# Editing a nanobody against a gamma-glutamylcyclotransferase family protein

The target was a gamma-glutamylcyclotransferase family protein from Nautiliaceae.

Target sequence: MTVFVYGSLKQNKKLHDFLKNAEFLGKAVTCKKYPLILSPSGWYPYLLNIPNTGFNIKGEVYKINYNLLKKLDRLEEVPFYYKRKRICVKINSKSISAWVYFYAGNKKFLVKDLIEEF

Starting nanobody, numbered sequentially along the chain: QVQLVESGGGLVQPGGSLRLSCAASGFTFSNYMMYWVRQAPGKGPEWLSHMTPKGGYTKYTDSVKGRFTISRDNAKNTLYLQMNSLKPDDTAVYYCVADGPGDDYDYYWGQGTQVTVSS

This is the structural model for those sequences.
Amino acid sequence: MTVFVYGSLKQNKKLHDFLKNAEFLGKAVTCKKYPLILSPSGWYPYLLNIPNTGFNIKGEVYKINYNLLKKLDRLEEVPFYYKRKRICVKINSKSISAWVYFYAGNKKFLVKDLIEEF
Amino acid sequence: QVQLVESGGGLVQPGGSLRLSCAASGFTFSNYMMYWVRQAPGKGPEWLSHMTPKGGYTKYTDSVKGRFTISRDNAKNTLYLQMNSLKPDDTAVYYCVADGPGDDYDYYWGQGTQVTVSS
């Protein structure tokens, strides 16, 4: 199983220790554009499941097992706070399918507030 | 319709403790990320702590780590901040802030409660 992370689970971010024993497969970008916005504190971002809006989001891909996927689901408070879905991401021009955590609710945003990378 | 009401502020001596409460109504509290923010005179807002909707994770800014504890009671729709080892630099208005699944551009803010740490 593979996961694409774009926020606090990335290398050098607050929650990366959850992935410390996972195999890093590489830096990646989403195949489709999505809106990524910062929380009010700036401490973490929201990824919105609104394809074709915003940017191709930069992040990282890790190989994980089912036990780690369950730990990440608890961390992201699935399904109440985030929802997990499979999306297309590119590593070095090669497309793969990876799990990603989308914000579970709706969020209005201004175009000026959209970011490409956290 | 949305309401956030902070209470528990006041005057306290350095080294003292206070517990702030934030009573929420008009929305599904258990679906909201909650924050404590303070604003001292002449300064911008300082984001102190957050807690995930179900309470699974908390984060603190460095200036309050080990002294302040955020908690929530989703059955009572109430957010708390336990403040220990208070310092004069903690003097500020303290706000709770709610961020959740709604489609608003803005976040919900309370009216604030004054905390004054002085001998």

Every structure and outcome here was predicted by computer, and none was measured in the lab.

## Step 1: Y35D

Swapping Y35 in CDR1 for aspartate left the design level with the start in silico. The tyrosine had rested against the target's P40 and S41 and hydrogen bonded to its Y44. The variant could not be placed reliably on the target, so the tie had no structural explanation. The starting design remained the template for the next swap.

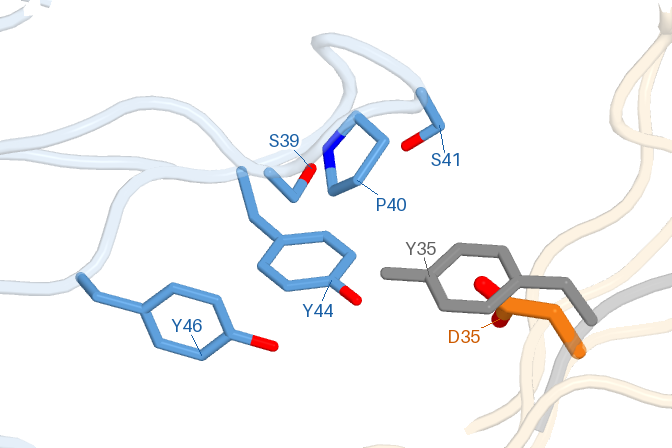
Y35D near the target's P40, S41 and Y44, with the old side chain in gray, the new one in orange and target residues in blue. Here and below, any dashes link polar atoms that lie close in one sampled model; the text goes by what most predictions agree on, which may be fewer bonds.

## Step 2: Y107Q

Y107Q, in CDR3, outperformed the template in silico and replaced it. Both tyrosine and glutamine lay against the target's P40, so the contacts did not explain the gain. An aromatic ring was apparently unnecessary for that contact.

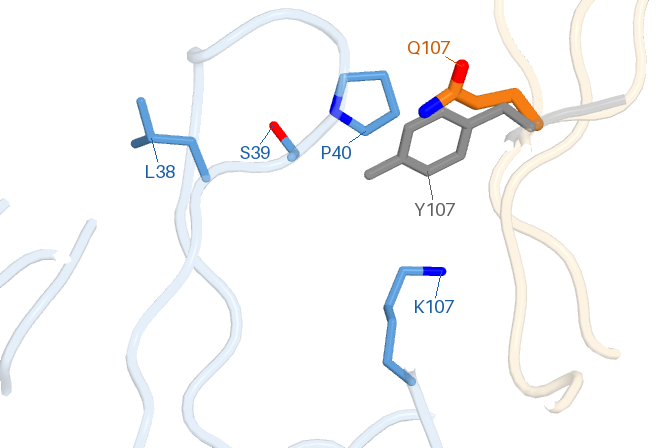
Y107Q beside the target's S39, P40 and K107.

## Step 3: K59R

The CDR2 swap K59R outperformed in silico and was carried forward. Lysine had leaned on the target's W43. Arginine kept that contact, added a hydrogen bond to the W43 backbone and touched the target's K14. Its broad guanidinium group suits both aromatic neighbours and backbone carbonyls, which may have outweighed the nearby positive charge of K14.

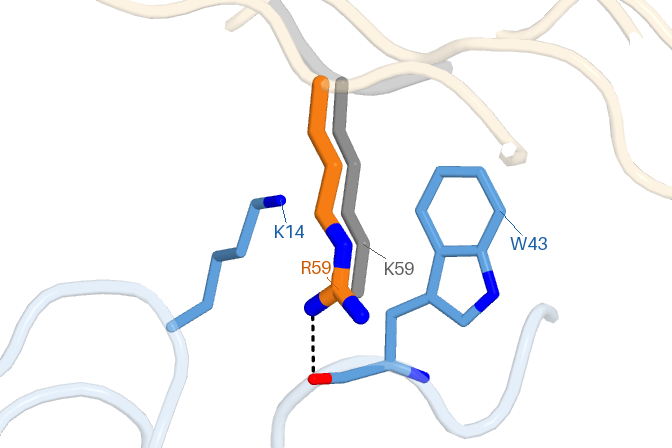
K59R with the target's K14 and W43.

## Step 4: D99I

With D99I in CDR3, the design underperformed badly in silico, and the swap was dropped. Aspartate had touched the target's P40 and formed a salt bridge with its K107. The variant had no dependable predicted arrangement. Isoleucine cannot pair with a lysine's charge, so losing the bridge was a plausible cause.

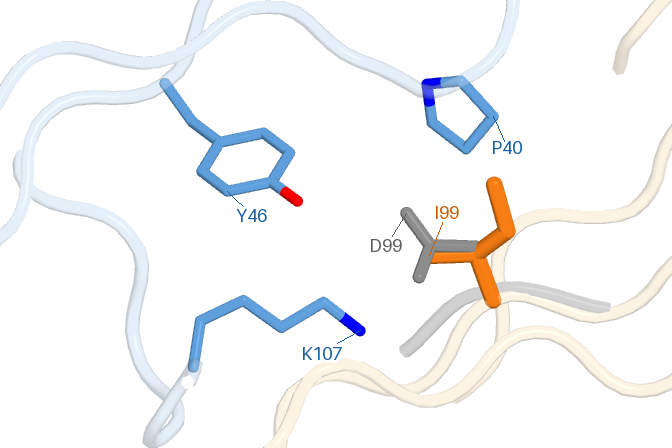
D99I, laid onto the earlier design's pose, near the target's P40, Y46 and K107.

## Step 5: G56K

G56K, in CDR2, underperformed in silico and was not kept. Glycine had hydrogen bonded through its backbone to the target's E77. Lysine preserved that bond and rested against E77, as the binder's T52 now did too, but no salt bridge appeared. The extra contact did not account for the decline; perhaps the loop preferred glycine's flexibility.

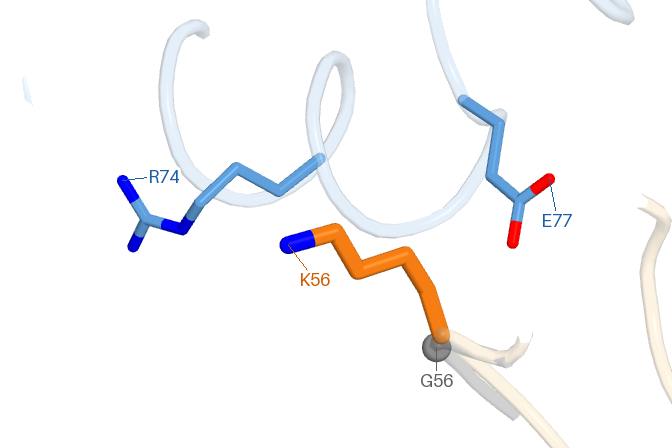
G56K next to the target's R74 and E77.

## Step 6: M33W/Y105P

Together, M33W in CDR1 and Y105P in CDR3 underperformed the template by a wide margin in silico, and the pair was rejected. M33 had nestled against the target's Y44 and Y81, while the binder's Y105 had met the target's K108. No trustworthy complex emerged for the variant. Tryptophan might have crowded the tyrosines, or proline might have bent CDR3, and this step could not separate the two.

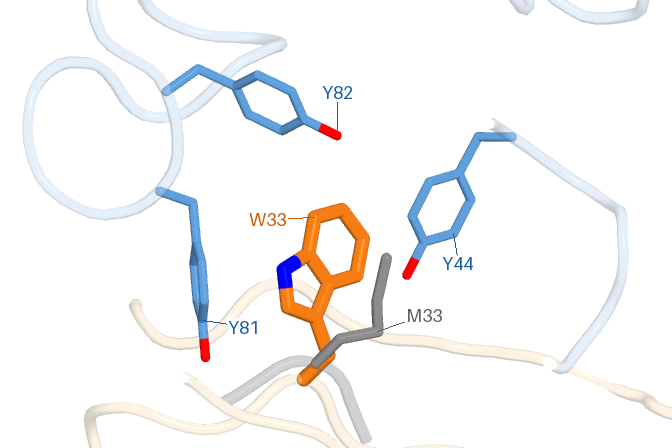
M33W among the target's Y44, Y81 and Y82.

## Step 7: G102S

G102S in CDR3 made no clear difference in silico, so the template stood. Glycine had only grazed the target's N106 and K107, and serine brushed those and K108. The binder's D103 gained a backbone hydrogen bond to K108, and its Y105 reached the target's L110, without evident benefit. This peripheral position seemed to have room for a small side chain.

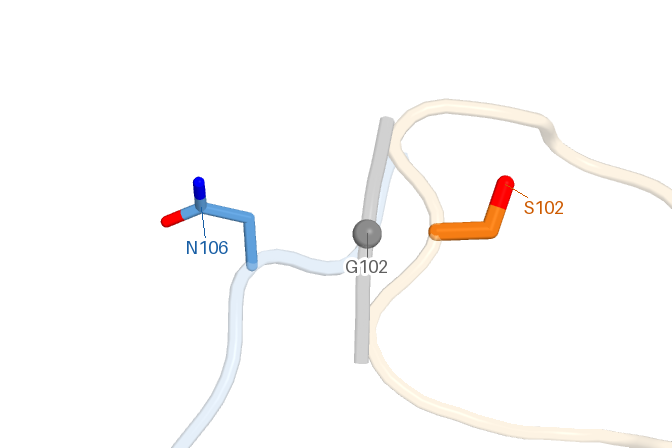
G102S near the target's N106.

## Step 8: M33E

Changing M33 in CDR1 to glutamate produced a design that outperformed in silico and became the template. Methionine had offered only nonpolar contact to the target's Y44 and Y81. Glutamate hydrogen bonded to Y44, Y46 and Y81 while lying against the latter two. The binder's H50 also gained a hydrogen bond to Y44, and its T52 settled against Y81.

A cluster of tyrosines can look like a purely greasy patch, but each ring carries a hydroxyl. A carboxylate probably suited this site because it could accept hydrogen bonds from those groups.

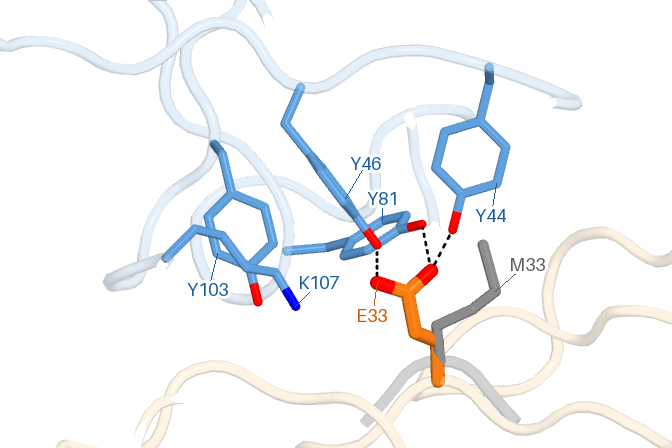
M33E with the target's Y44, Y46 and Y81.

## Step 9: H50W/P53K

The CDR2 pair H50W/P53K underperformed heavily in silico and was discarded. H50 had sat against the target's W43 and Y44, hydrogen bonding to Y44, and P53 had rested on the target's Y81. The variant's placement was too uncertain to read. A bulkier ring at 50 or the loss of a rigid proline at 53 could each have upset the fit.

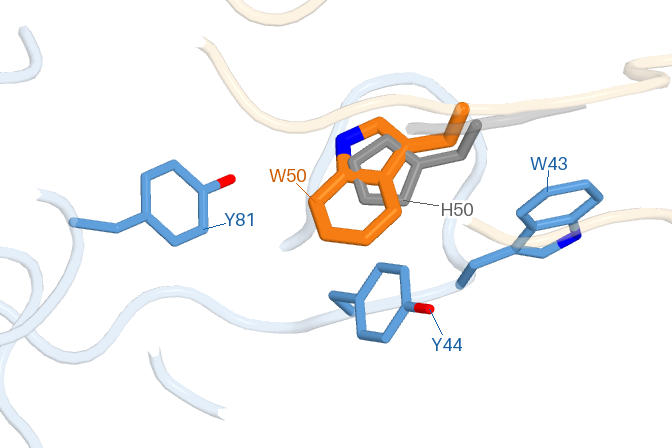
H50W beside the target's W43, Y44 and Y81.

## Step 10: P53L

On its own, P53L in CDR2 underperformed in silico, and proline stayed. Leucine retained proline's contact with the target's Y81, reached F80 and made a backbone hydrogen bond to E77. The added contacts did not explain a loss, which suggested that proline mattered for the shape it gave the loop.

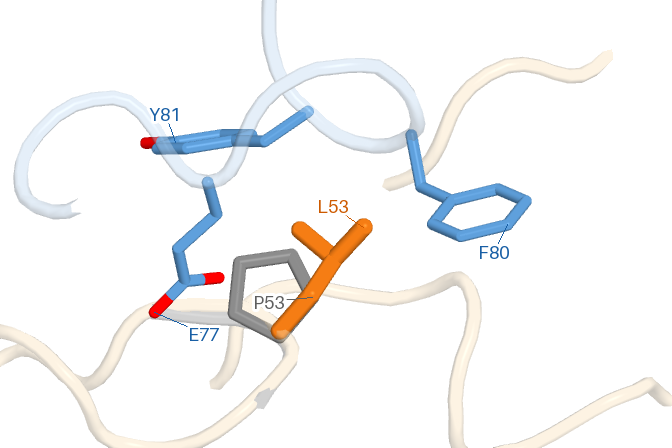
P53L near the target's E77, F80 and Y81.

## Step 11: Y35K

A lysine in CDR1, Y35K, underperformed in silico and was set aside. It still hydrogen bonded to the target's Y44 but gave up tyrosine's contact with P40 and S41. The binder's Y57 also lost the target's L75, and its D99 lost P40. A slender, charged chain may have covered this surface less well than a ring, although the earlier tie with aspartate made that reading tentative.

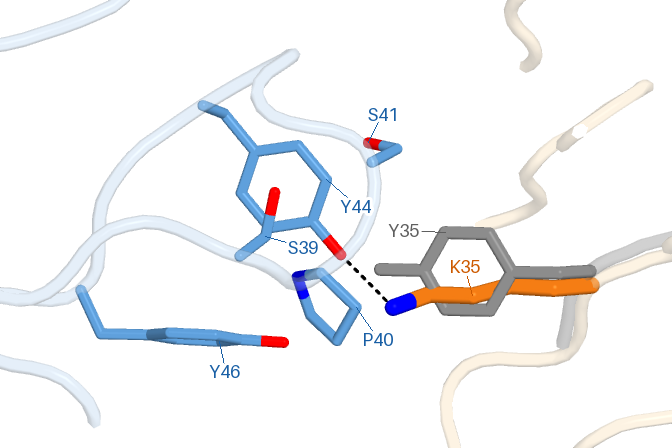
Y35K with the target's P40, S41 and Y44.

## Step 12: G55N

G55N, in CDR2, underperformed in silico and left the template unchanged. Glycine had hardly met the target's E77. Asparagine lay against it, bonded to it through the backbone and also hydrogen bonded to the backbone of the target's R74. However, the binder's G56 lost its own bond to E77, and its Y57 lost the target's L15. The new contacts seemed to come at the expense of the surrounding loop.

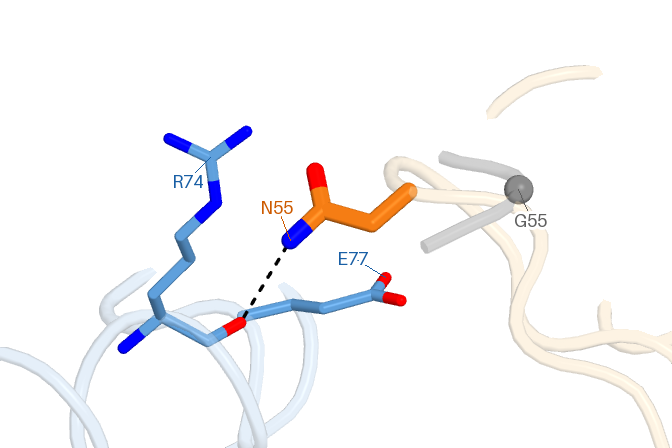
G55N beside the target's R74 and E77.

## Step 13: D104T/Y105P

The double CDR3 swap D104T/Y105P outperformed in silico, and both changes entered the template. Neither aspartate nor threonine at 104 held a lasting contact with the target. Y105 had stretched along the target's N106, K107 and K108, whereas proline met only K108. Over in CDR2, R59 gained a hydrogen bond to the target's S8.

A stiffer loop or the removal of a charge might have helped, but neither swap could be credited alone. Proline's acceptability here did cast suspicion on M33W in step 6, though the template had changed since then.

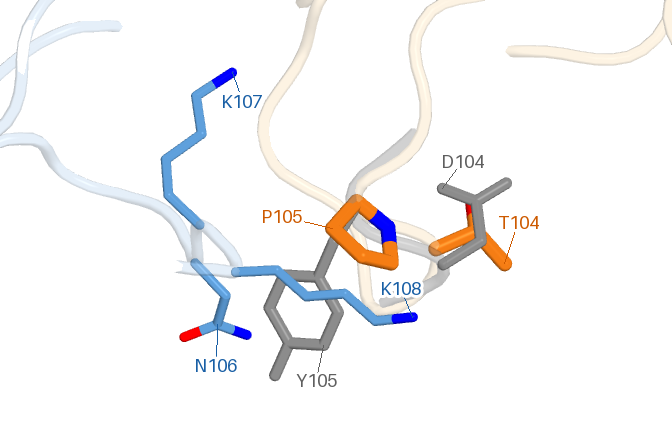
D104T/Y105P near the target's N106, K107 and K108.

## Step 14: G55S

Serine in CDR2, G55S, underperformed in silico and was not adopted. Like glycine, it only skimmed the target's E77. The binder's R59 shifted, trading the target's S8 and Y44 for a bond to the W43 backbone and contact with the similarly charged K14. That even a small side chain did harm suggested the loop relied on backbone angles most accessible to glycine.

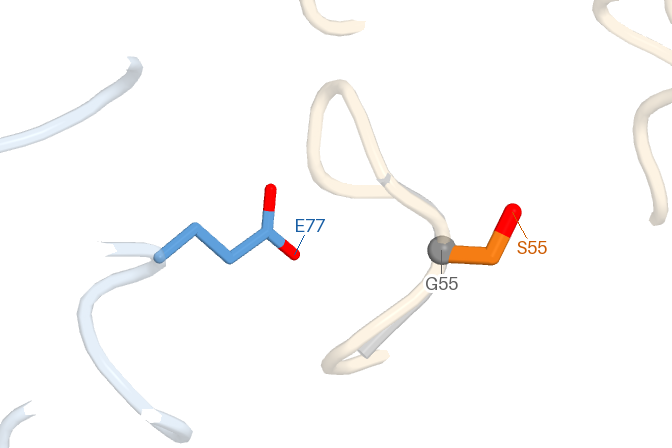
G55S next to the target's E77.

## Step 15: Y35F/P53R

Combining Y35F in CDR1 with P53R in CDR2 gave a design that underperformed severely in silico and went no further. It had no credible modelled position on the target. Phenylalanine lacked the hydroxyl with which Y35 had bonded to the target's Y44, and arginine displaced the proline that had rested on the target's Y81. Either change, or both, could have been responsible.

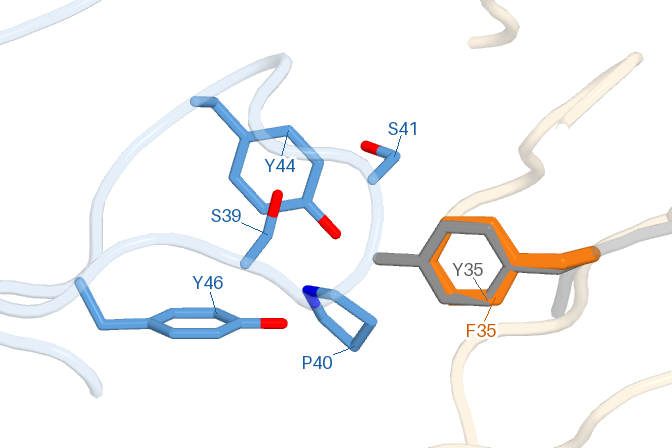
Y35F near the target's P40, S41 and Y44.

## Step 16: Y35Q

Y35Q, in CDR1, underperformed in silico, so tyrosine was retained. Glutamine made only glancing contact with the target's S41, losing P40 and the hydrogen bond to Y44. The binder's G55 gained a backbone bond to the target's E77, but its D99 lost the salt bridge to the target's K107. In this template, tyrosine's combination of ring and hydroxyl appeared hard to replace.

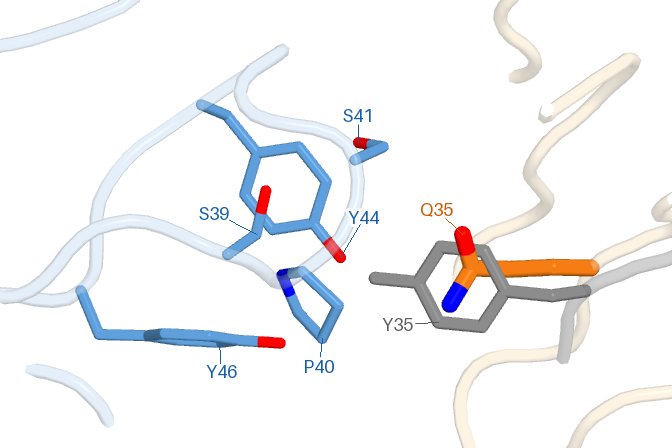
Y35Q beside the target's P40, S41 and Y44.

## Step 17: G55R/R59F

In silico, the CDR2 pair G55R/R59F underperformed sharply and was abandoned. Arginine at 55 stayed as marginal to the target's E77 as glycine had been. Phenylalanine at 59 kept the target's W43 and touched K14, but lost Y44 and the hydrogen bond to S8. The binder's framework K65 was no longer near the positive K14, yet that did not rescue the design. Losing the glycine and losing the bond were both possible causes.

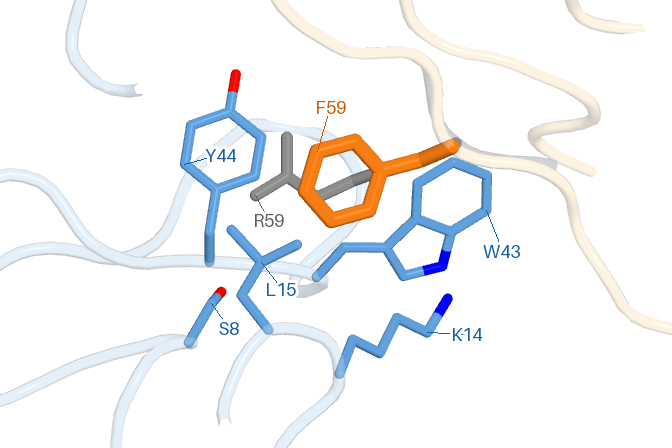
R59F among the target's S8, K14, W43 and Y44.

## Step 18: G100D

G100D in CDR3 roughly matched the template in silico and was not carried forward. Glycine's backbone hydrogen bond to the target's Y103 disappeared, and aspartate only brushed the target's N106. Meanwhile, the binder's G102 gained a backbone bond to N106, and its P105 reached the target's N106 and K107. The losses and gains may have cancelled.

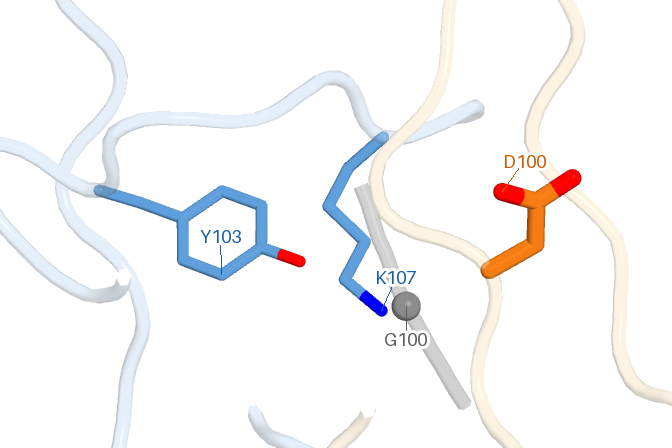
G100D near the target's Y103 and K107.

## Step 19: G55D

With G55D in CDR2, the design underperformed by a large margin in silico, and glycine stayed. Glycine's faint contact with the target's E77 vanished, and aspartate found no consistent partner. The binder's K54 lost its backbone bond and other contact with E77, although R59 regained a bond to the target's W43 backbone. Repulsion between aspartate and E77 probably added to the cost of replacing glycine.

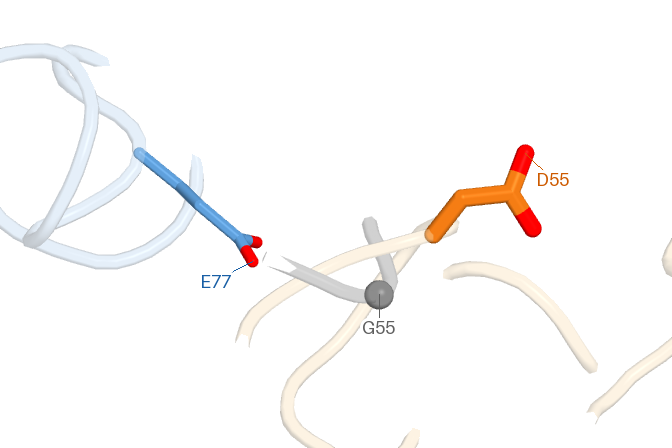
G55D beside the target's E77.

## The final design

The best design carried M33E/K59R/D104T/Y105P/Y107Q. It far outperformed the start in silico, and its interface was predicted with confidence.

Final sequence: QVQLVESGGGLVQPGGSLRLSCAASGFTFSNYEMYWVRQAPGKGPEWLSHMTPKGGYTRYTDSVKGRFTISRDNAKNTLYLQMNSLKPDDTAVYYCVADGPGDTPDQYWGQGTQVTVSS

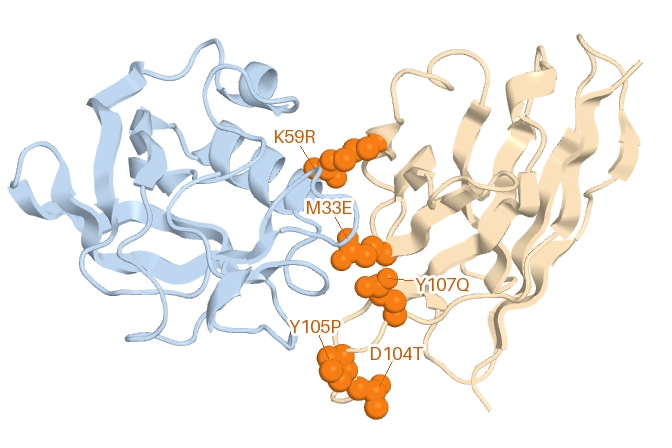
The final complex, with the target in pale blue, the binder in pale orange and the side chains that differ from the start as orange spheres.

## What this target wants from a binder

The predictions favored a hydrogen bond acceptor facing the target's Y44, Y46 and Y81, supplied by the binder's E33. Beside it, the binder's Y35, W47 and H50 provided rings against the target's P40, S41, W43 and Y44, with Y35 and H50 also bonding to Y44. Arginine was preferred to lysine at binder position 59, where it met the target's W43 and Y44 and bonded to S8.

In CDR2, the predictions favored keeping P53, G55 and G56. That loop held the target's E77 through T52 and the backbones of K54 and G56, while Y57 covered the target's L15 and L75. In CDR3, they favored an acidic residue at 99 to pair with the target's K107, glutamine at 107 against the target's P40, and T104 with P105 as a pair. Binder positions 100 and 102 each tolerated a swap.

The changes to avoid, by these predictions, were a side chain at 55, especially an acidic one, loss of the proline at 53 or the charge at 99, and lysine or glutamine at 35. Extra contacts alone were a poor guide, since several CDR2 swaps touched more of the target and still underperformed in silico.